# Side-chain chemistry of a minibinder against a bacterial protein-tyrosine-phosphatase

A protein surface rich in charged and polar groups is already well served by water, and a binder must compensate for whatever solvation it removes. The site considered here, on a bacterial protein-tyrosine-phosphatase, poses this problem across helices and loops in which acidic, basic and nonpolar side chains lie close together.

Target sequence: MHLLFVCTGNICRSPMAERFAIAYSAQLKLANFSASSAGIRAVVGHAIHPSAALVLESLGGDASSFAARQFIPTMAADADLILTMTTAHRDAVLELAPRALHRTFVLAEAARLASEGGAATVADLSHLRAQFPSDSIAQISDPIGQSIEVFETVGAQIADLLQPLIGLCSRSAMPKES

Starting minibinder: NEDDEGATPEEREERRMRRFIKMNILEQLGDILDAIIEFLEENGLEELEEEVEEIFAGLIRIVLRIFPN

Computed backbone of the complex, before any changes:
């Protein structure tokens, strides 16, 4: 199971999501799990933003050994799920990597379907999305240029959304009960 | 949530409807693309996959222009 997280710069939101996913998967002792991240317009080669790194580390993630990457279609091809911070990020991925369409979700949407939509496996998410349309999809705001409290809010939001999603990944790694 | 505090209830409902229609069209395009790719792979026609994907990227761009929100 490989999750790819996408935002704009790949220095705030998607790096936190990647490193929270890795930390949470390790707590669950989830085998064969990995995560990565990229940006639609990445600040290539940069480390995680200092405020994002502080928040990530305060919540149990590892901010070290990170370099921002530009999103390319082969990254989407190698992922089982592509998880974006906003609907605009999702639309950009869909245009760049059409074959990933059914594997690309806004993070909050995927988390909702995993917790409330009755998803048994990751493969169910695309079908369930069509059956359970939301009135709105929560967006994860860009914290760059804002106070540490905004970074804390965004980090906590991402960490919370990842819990049902990593739980779904755990169920997908087990034999199906059907 | 996008900020739409200047919008009327009717304007917010219209934008919600547009997003719903947009995603339904995109989901159907994804279904058709997957079916075509599966057929090509089952019949040893993998050399056509790139061309099919380029066509669908074009269709997606048109949908995104129709529904820019």
């Amino acid at each position: 199971m490989h999750l790819l997280f996408v935002c704009t710069g790949n220095i705030c939101r998607s790096p936190m999501a990647e490193r929270f996913a890795i930390a949470y998967s390790a707590q669950l002792k989830l085998a064969n799990f990995s995560a990565s991240s990229a940006g639609i317009r990445a600040v290539v080669g940069h480390a995680i933003h200092p405020s994002a790194a502080l928040v990530l580390e305060s919540l149990g993630g590892d901010a070290s050994s990170f370099a921002a990457r530009q999103f390319i279609p082969t990254m989407a091809a190698d992922a089982d799920l592509i998880l974006t911070m906003t609907t605009a990020h999702r639309d950009a991925v869909l245009e760049l990597a059409p074959r990933a369409l059914h594997r690309t979700f806004v993070l909050a949407e995927a988390a909702r379907l995993a917790s409330e939509g009755g998803a048994a496996t990751v493969a169910d998410l695309s079908h369930l999305r069509a059956q359970f349309p939301s009135d709105s999809i929560a967006q994860i705001s860009d914290p760059i240029g804002q106070s540490i409290e905004v970074f804390e809010t965004v980090g906590a939001q991402i960490a919370d959304l990842l819990q049902p999603l990593i739980g779904l990944c755990s169920r997908s790694a087990m034999p199906k009960e059907s | 949530n996008e900020d739409d505090e200047g919008a009327t209830p009717e304007e917010r409902e219209e934008r919600r409807m547009r997003r719903f229609i947009k995603m339904n069209i995109l989901e159907q395009l994804g279904d058709i693309l997957d079916a075509i790719i599966e057929f090509l792979e089952e019949n040893g026609l993998e050399e056509l996959e790139e061309e099919v994907e380029e066509i669908f990227a074009g269709l997606i761009r048109i949908v995104l222009r129709i529904f820019p929100n």

The binder has 69 residues and meets the site with two helices. Every target residue discussed is numbered 87 or higher, so lower numbers always belong to the binder. Each mutant is compared with the baseline, meaning the best design up to that point. All structures and effects on binding are computational predictions, not experimental measurements.

## 1. E27M

With E27M, in helix 1, predicted affinity rises. Glu27 hydrogen-bonds to the target's His102 and Ser126 and forms a salt bridge with Arg129, whereas methionine rests against Leu101, His102 and Arg129. The polar bonds may not repay the cost of stripping water from a carboxylate, which would favor an uncharged side chain here. This mutant becomes the baseline.

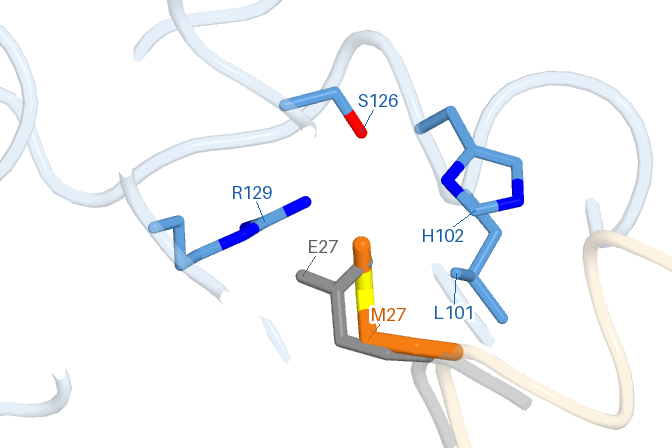
E27M, with the old side chain in gray, the new one in orange, and target residues Leu101, His102, Ser126 and Arg129 in blue. These views use one predicted model apiece and draw its polar contacts as dashes; some don't hold up in repeat predictions, and the text doesn't count them.

## 2. F56M

The helix 2 mutation F56M leaves predicted affinity about the same. Phe56 only grazes the target's Pro98, and the more flexible methionine settles against the proline ring. The closer contact brings no evident benefit, so Phe56 stays.

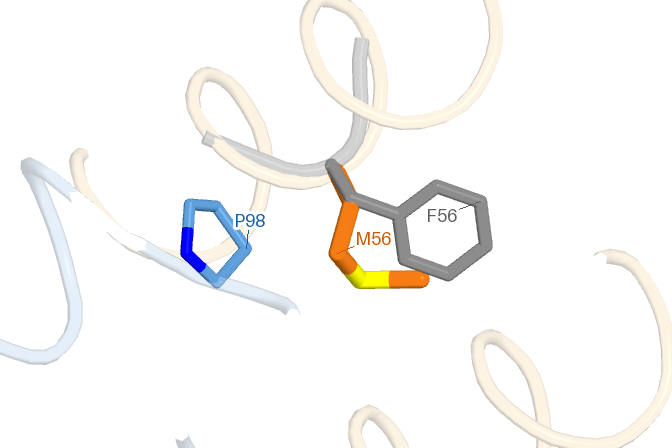
F56M beside the target's Pro98.

## 3. L33I

Predicted affinity holds steady with L33I, in helix 1. Both isomers lie against Pro98 and Arg99 in a target loop, and the binder's Ile37 now also reaches Arg99. This patch appears to accept either branching pattern. The baseline keeps Leu33.

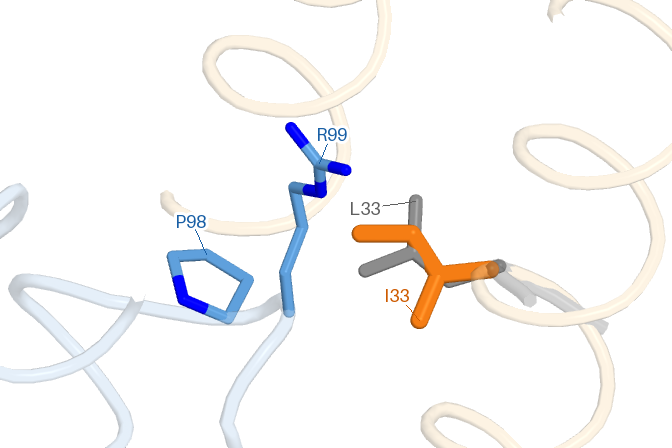
L33I next to target residues Pro98 and Arg99.

## 4. D31S

D31S, in helix 1, makes little difference to predicted affinity. Serine preserves the backbone and side-chain hydrogen bonding of Asp31 to the target's His102, suggesting that this contact does not need a negative charge. The mutation is not carried forward.

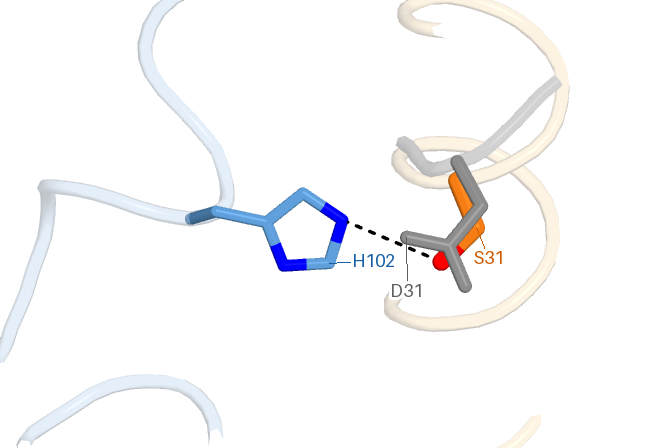
D31S with the target's His102.

## 5. M27Q, L33W and D34Y

When M27Q, L33W and D34Y are combined in helix 1, predicted affinity falls sharply. Gln27 trades the packing of methionine for a hydrogen bond to the target's Arg129. Trp33 still meets Pro98 and Arg99, and Tyr34 leans on His102, which Asp34 scarcely reaches.

The binder also shifts on the target. Its Arg61 and Leu64 gain contact with Pro98 and Leu94, respectively, but the Arg19–Asp135 and Asp31–His102 hydrogen bonds are lost, along with the Glu49–Arg99 salt bridge. The bulky aromatic rings may force this movement, although no mutation can be blamed individually. The baseline is unchanged.

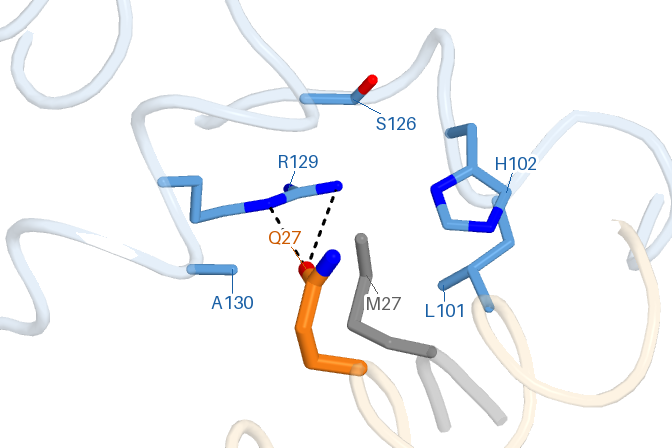
M27Q among target residues Leu101, His102, Ser126, Arg129 and Ala130.

## 6. E53W

E53W, in helix 2, causes a large fall in predicted affinity. Tryptophan touches the target's Arg99 as glutamate does, but the binder's Leu33 loses Pro98 and Arg99, and Glu49 loses its salt bridge to Arg99. The large indole probably crowds out these neighbors. A new hydrogen bond from Arg61 to the target backbone at Glu95 does not compensate, and the mutant is set aside.

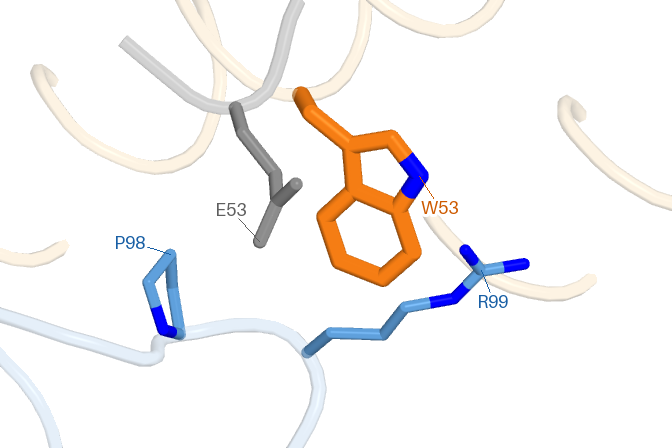
E53W near the target's Pro98 and Arg99.

## 7. E49R

Predicted affinity falls steeply with E49R, a charge reversal in helix 2. The salt bridge between Glu49 and the target's Arg99 gives way to positive charges in close proximity. Because this mutation is made alone, it offers direct support for the inference that charge complementarity around Arg99 matters. Glu49 is retained.

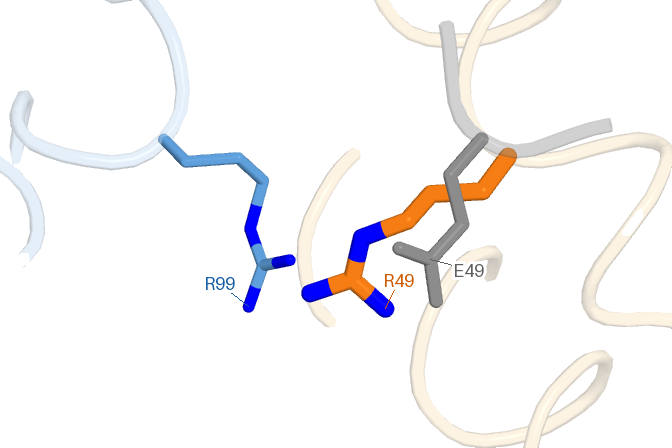
E49R and the target's Arg99.

## 8. N69D

N69D, at the binder's C-terminus, leaves predicted affinity essentially level. Asn69 has no persistent partner, while aspartate touches the target's Thr87 and pairs with Arg90. The binder's Arg16 also gains contact with Ser134. However, the new carboxylate sits near the target's Asp91, so repulsion may cancel the attraction. The baseline stays as it is.

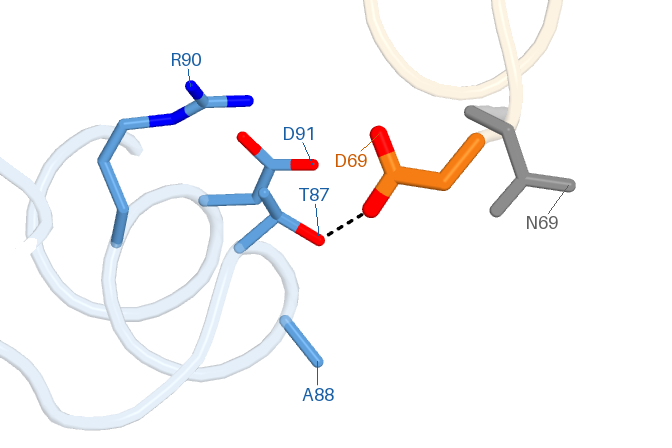
N69D alongside target residues Thr87, Ala88, Arg90 and Asp91.

## 9. M23R, E49D and E53R

The mutant carrying M23R in helix 1 with E49D and E53R in helix 2 shows a large fall in predicted affinity. In the baseline, Met23 lies against the target's Arg90, while Glu49 and Glu53 engage Arg99. The mutant cannot be placed reliably on the target, so there are no new contacts to interpret. Repulsion between the introduced arginines and those of the target is a plausible but unconfirmed cause. None of the mutations is kept.

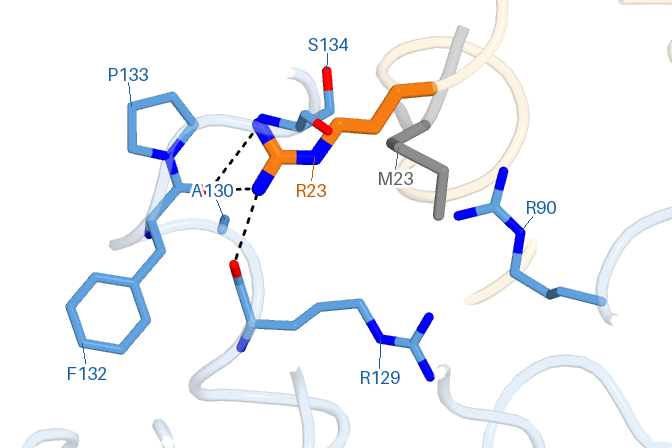
M23R with target residues including Arg90, Arg129, Ala130 and Pro133.

## 10. R16H, E49Q and I60L

With R16H, E49Q and I60L together, predicted affinity falls far below the baseline. In helix 1, His16 still touches the target's Asp135 but lacks the salt bridge that arginine makes. In helix 2, neutral Gln49 hardly reaches Arg99, and Leu60 keeps Pro98 while exchanging Leu94 for Leu101. The lost ion pairs seem a likelier cause than the hydrophobic exchange, though the effects are not separated. The mutant is discarded.

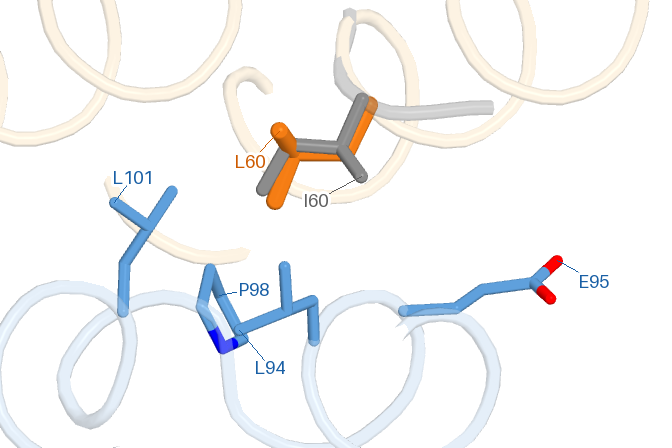
I60L among the target's Leu94, Glu95, Pro98 and Leu101.

## 11. R19H

R19H, in helix 1, has no appreciable effect on predicted affinity. Arg19 hydrogen-bonds to the target backbone at Asp135, whereas the shorter histidine merely brushes Arg90, Ser134 and Ile137. That hydrogen bond apparently contributes little net stability. Arg19 remains in the baseline.

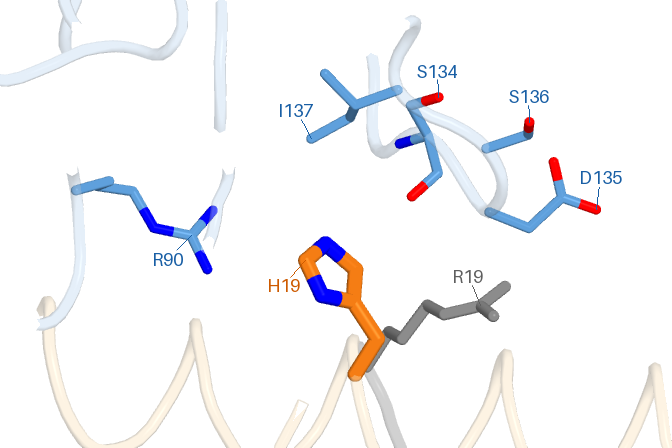
R19H near target residues Arg90, Ser134, Asp135 and Ile137.

## 12. L33V, E41Q and R61Q

Combining L33V and E41Q in helix 1 with R61Q in helix 2 makes predicted affinity fall substantially. The shorter Val33 no longer holds the target's Pro98 and Arg99. The glutamines give up the Glu41–Arg99 and Arg61–Glu95 salt bridges and find no lasting partners. Nonpolar contact and charge pairing disappear together, so their shares of the loss are unknown. The baseline stands.

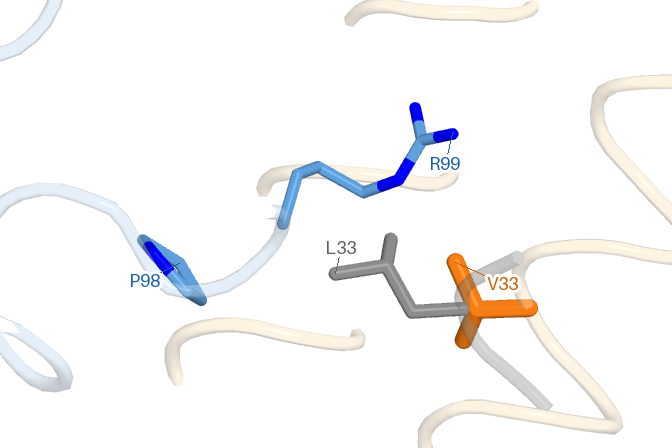
L33V beside the target's Pro98 and Arg99.

## 13. R19L

Predicted affinity is about unchanged by R19L. Leucine rests against the target's Asp135 but cannot hydrogen-bond to its backbone as arginine does, while the binder's Asn69 gains a hydrogen bond to Thr87. Taken with R19H, this suggests that position 19 is tolerant. The mutation is not adopted.

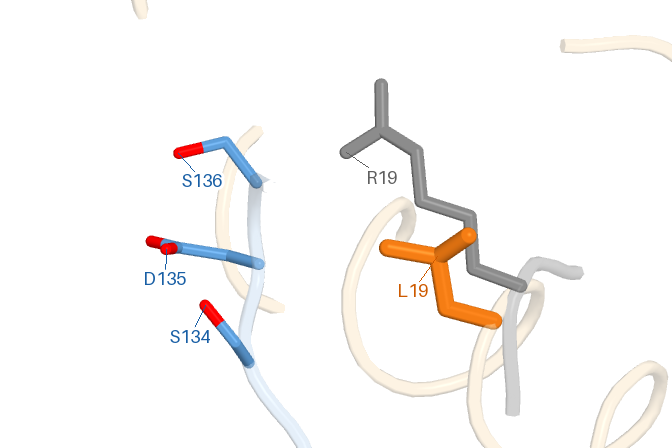
R19L with target residues Ser134, Asp135 and Ser136.

## 14. D31H, L33R and E49V

For the mutant with D31H, L33R and E49V, predicted affinity falls. His31 loses the hydrogen bonding to the target's His102, and Val49 no longer engages Arg99. Arg33 lies along Arg99 and hydrogen-bonds to the backbone of Pro98.

Elsewhere, the binder's Ile60 loses Leu94, and Arg61 trades its salt bridge with Glu95 for a hydrogen bond to that residue's backbone and contact with Pro98. The binder's Glu50 takes up a salt bridge with Arg99, which may explain why the fall is smaller than in the other mutants altered at position 49. These mutations are dropped.

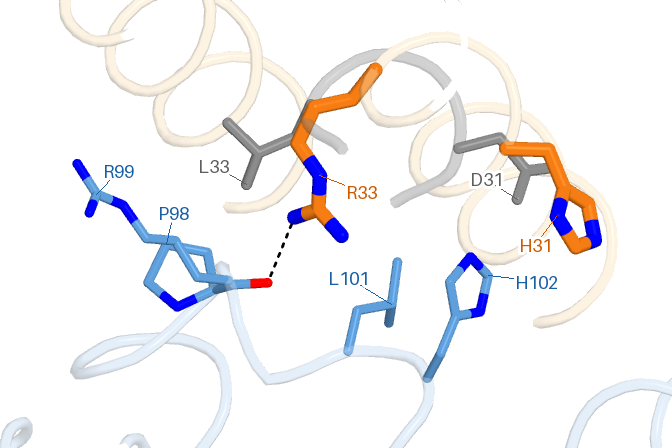
L33R and D31H with the target's Pro98, Arg99, Leu101 and His102.

## 15. M23W

With M23W, in helix 1, predicted affinity rises. Met23 contacts only the target's Arg90, whereas tryptophan spreads across Arg90, Leu94, Arg129 and Ala130. A broad, flat indole can cover both nonpolar side chains and the long stems of arginines, which probably accounts for the gain.

Nearby, the binder's Arg12 gains a salt bridge with Asp135, and Arg19 a hydrogen bond to the backbone of Ser134. The Lys22–Asp91 salt bridge, the Met27–Arg129 contact and the backbone hydrogen bond between Asp31 and His102 are lost. This mutant, carrying Trp23 and Met27, becomes the baseline.

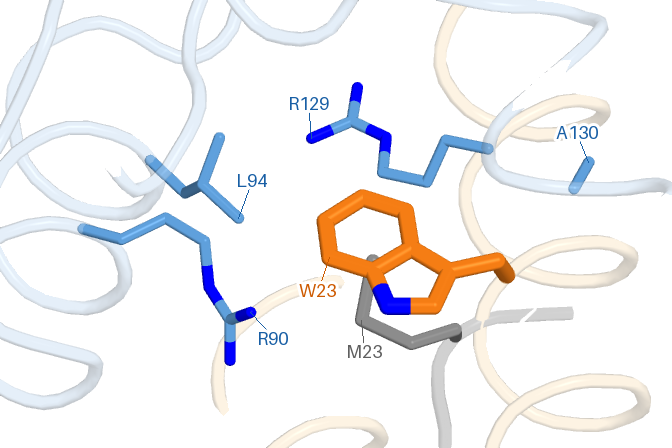
M23W among target residues Arg90, Leu94, Arg129 and Ala130.

## 16. M27Q, E53D and N69D

When M27Q, E53D and N69D are introduced together, predicted affinity rises. Gln27 keeps methionine's contacts with the target's His102 and Ala130 and also reaches Ser126, hydrogen-bonding to its backbone. Asp53 preserves the salt bridge that Glu53 makes with Arg99 in this baseline. Asp69 touches Thr87 and pairs with Arg90, which asparagine only skims, though it again lies near Asp91. The binder's Glu49 now also rests against Arg99, while Glu41 loses its salt bridge there.

The gain cannot be assigned to any one mutation. N69D alone is neutral in mutant 8, and M27Q is part of the unfavorable mutant 5, so their value may depend on the surrounding residues. All three are carried forward.

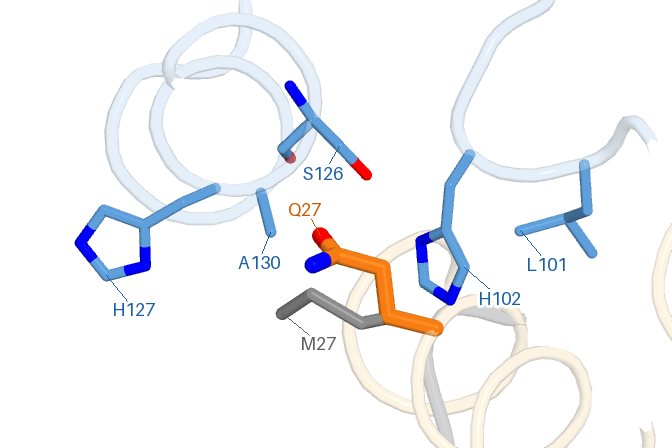
M27Q with the target's Leu101, His102, Ser126, His127 and Ala130.

## The resulting design and the preferences of the site

Mutant 16 is the best design overall. It differs from the start by M23W, E27Q, E53D and N69D. Its predicted affinity is far higher, and its interface is modelled with confidence.

Final sequence: NEDDEGATPEEREERRMRRFIKWNILQQLGDILDAIIEFLEENGLEELEEEVDEIFAGLIRIVLRIFPD

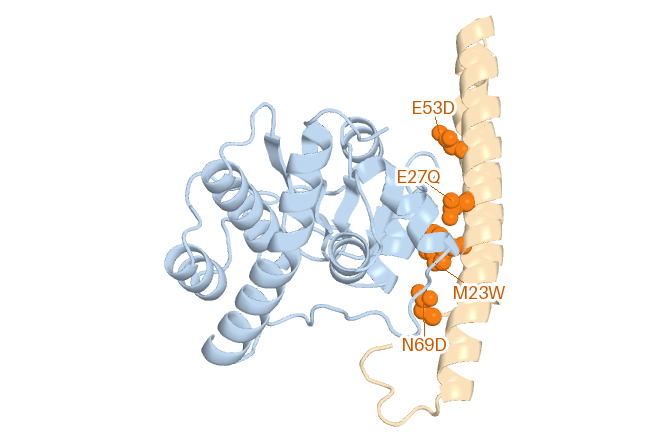
The final complex, with the target in pale blue, the binder in pale orange, and side chains that differ from the start as orange spheres.

On helix 1 of the binder, the predictions favor a large aromatic side chain at position 23, covering the target surface between Arg90, Leu94, Arg129 and Ala130. At position 27 they favor an uncharged residue near His102, either methionine or, in the final combination, glutamine. Leucine or isoleucine suits position 33, against Pro98 and Arg99, and Ile60 on helix 2 covers the adjoining nonpolar patch.

Around the target's Arg99, the predictions favor acids, with glutamate at binder position 49 and glutamate or aspartate at 53. The final design also pairs Arg12 and Arg16 with the target's Asp135, and Arg61 with Glu95, although these pairs are not tested in isolation. Binder positions 19, 31, 56 and 69 tolerate the single substitutions tried.

The clearest things to avoid are a positive charge at position 49 and a bulky ring at 53. Combinations that remove salt bridges to Arg99 along with other contacts, or that crowd positions 33 and 34 with aromatics, are also disfavored. Overall, the models favor a binder that meets Arg99 with acids and modest aliphatic groups and places its aromatic bulk beside the target's Arg90 and Arg129.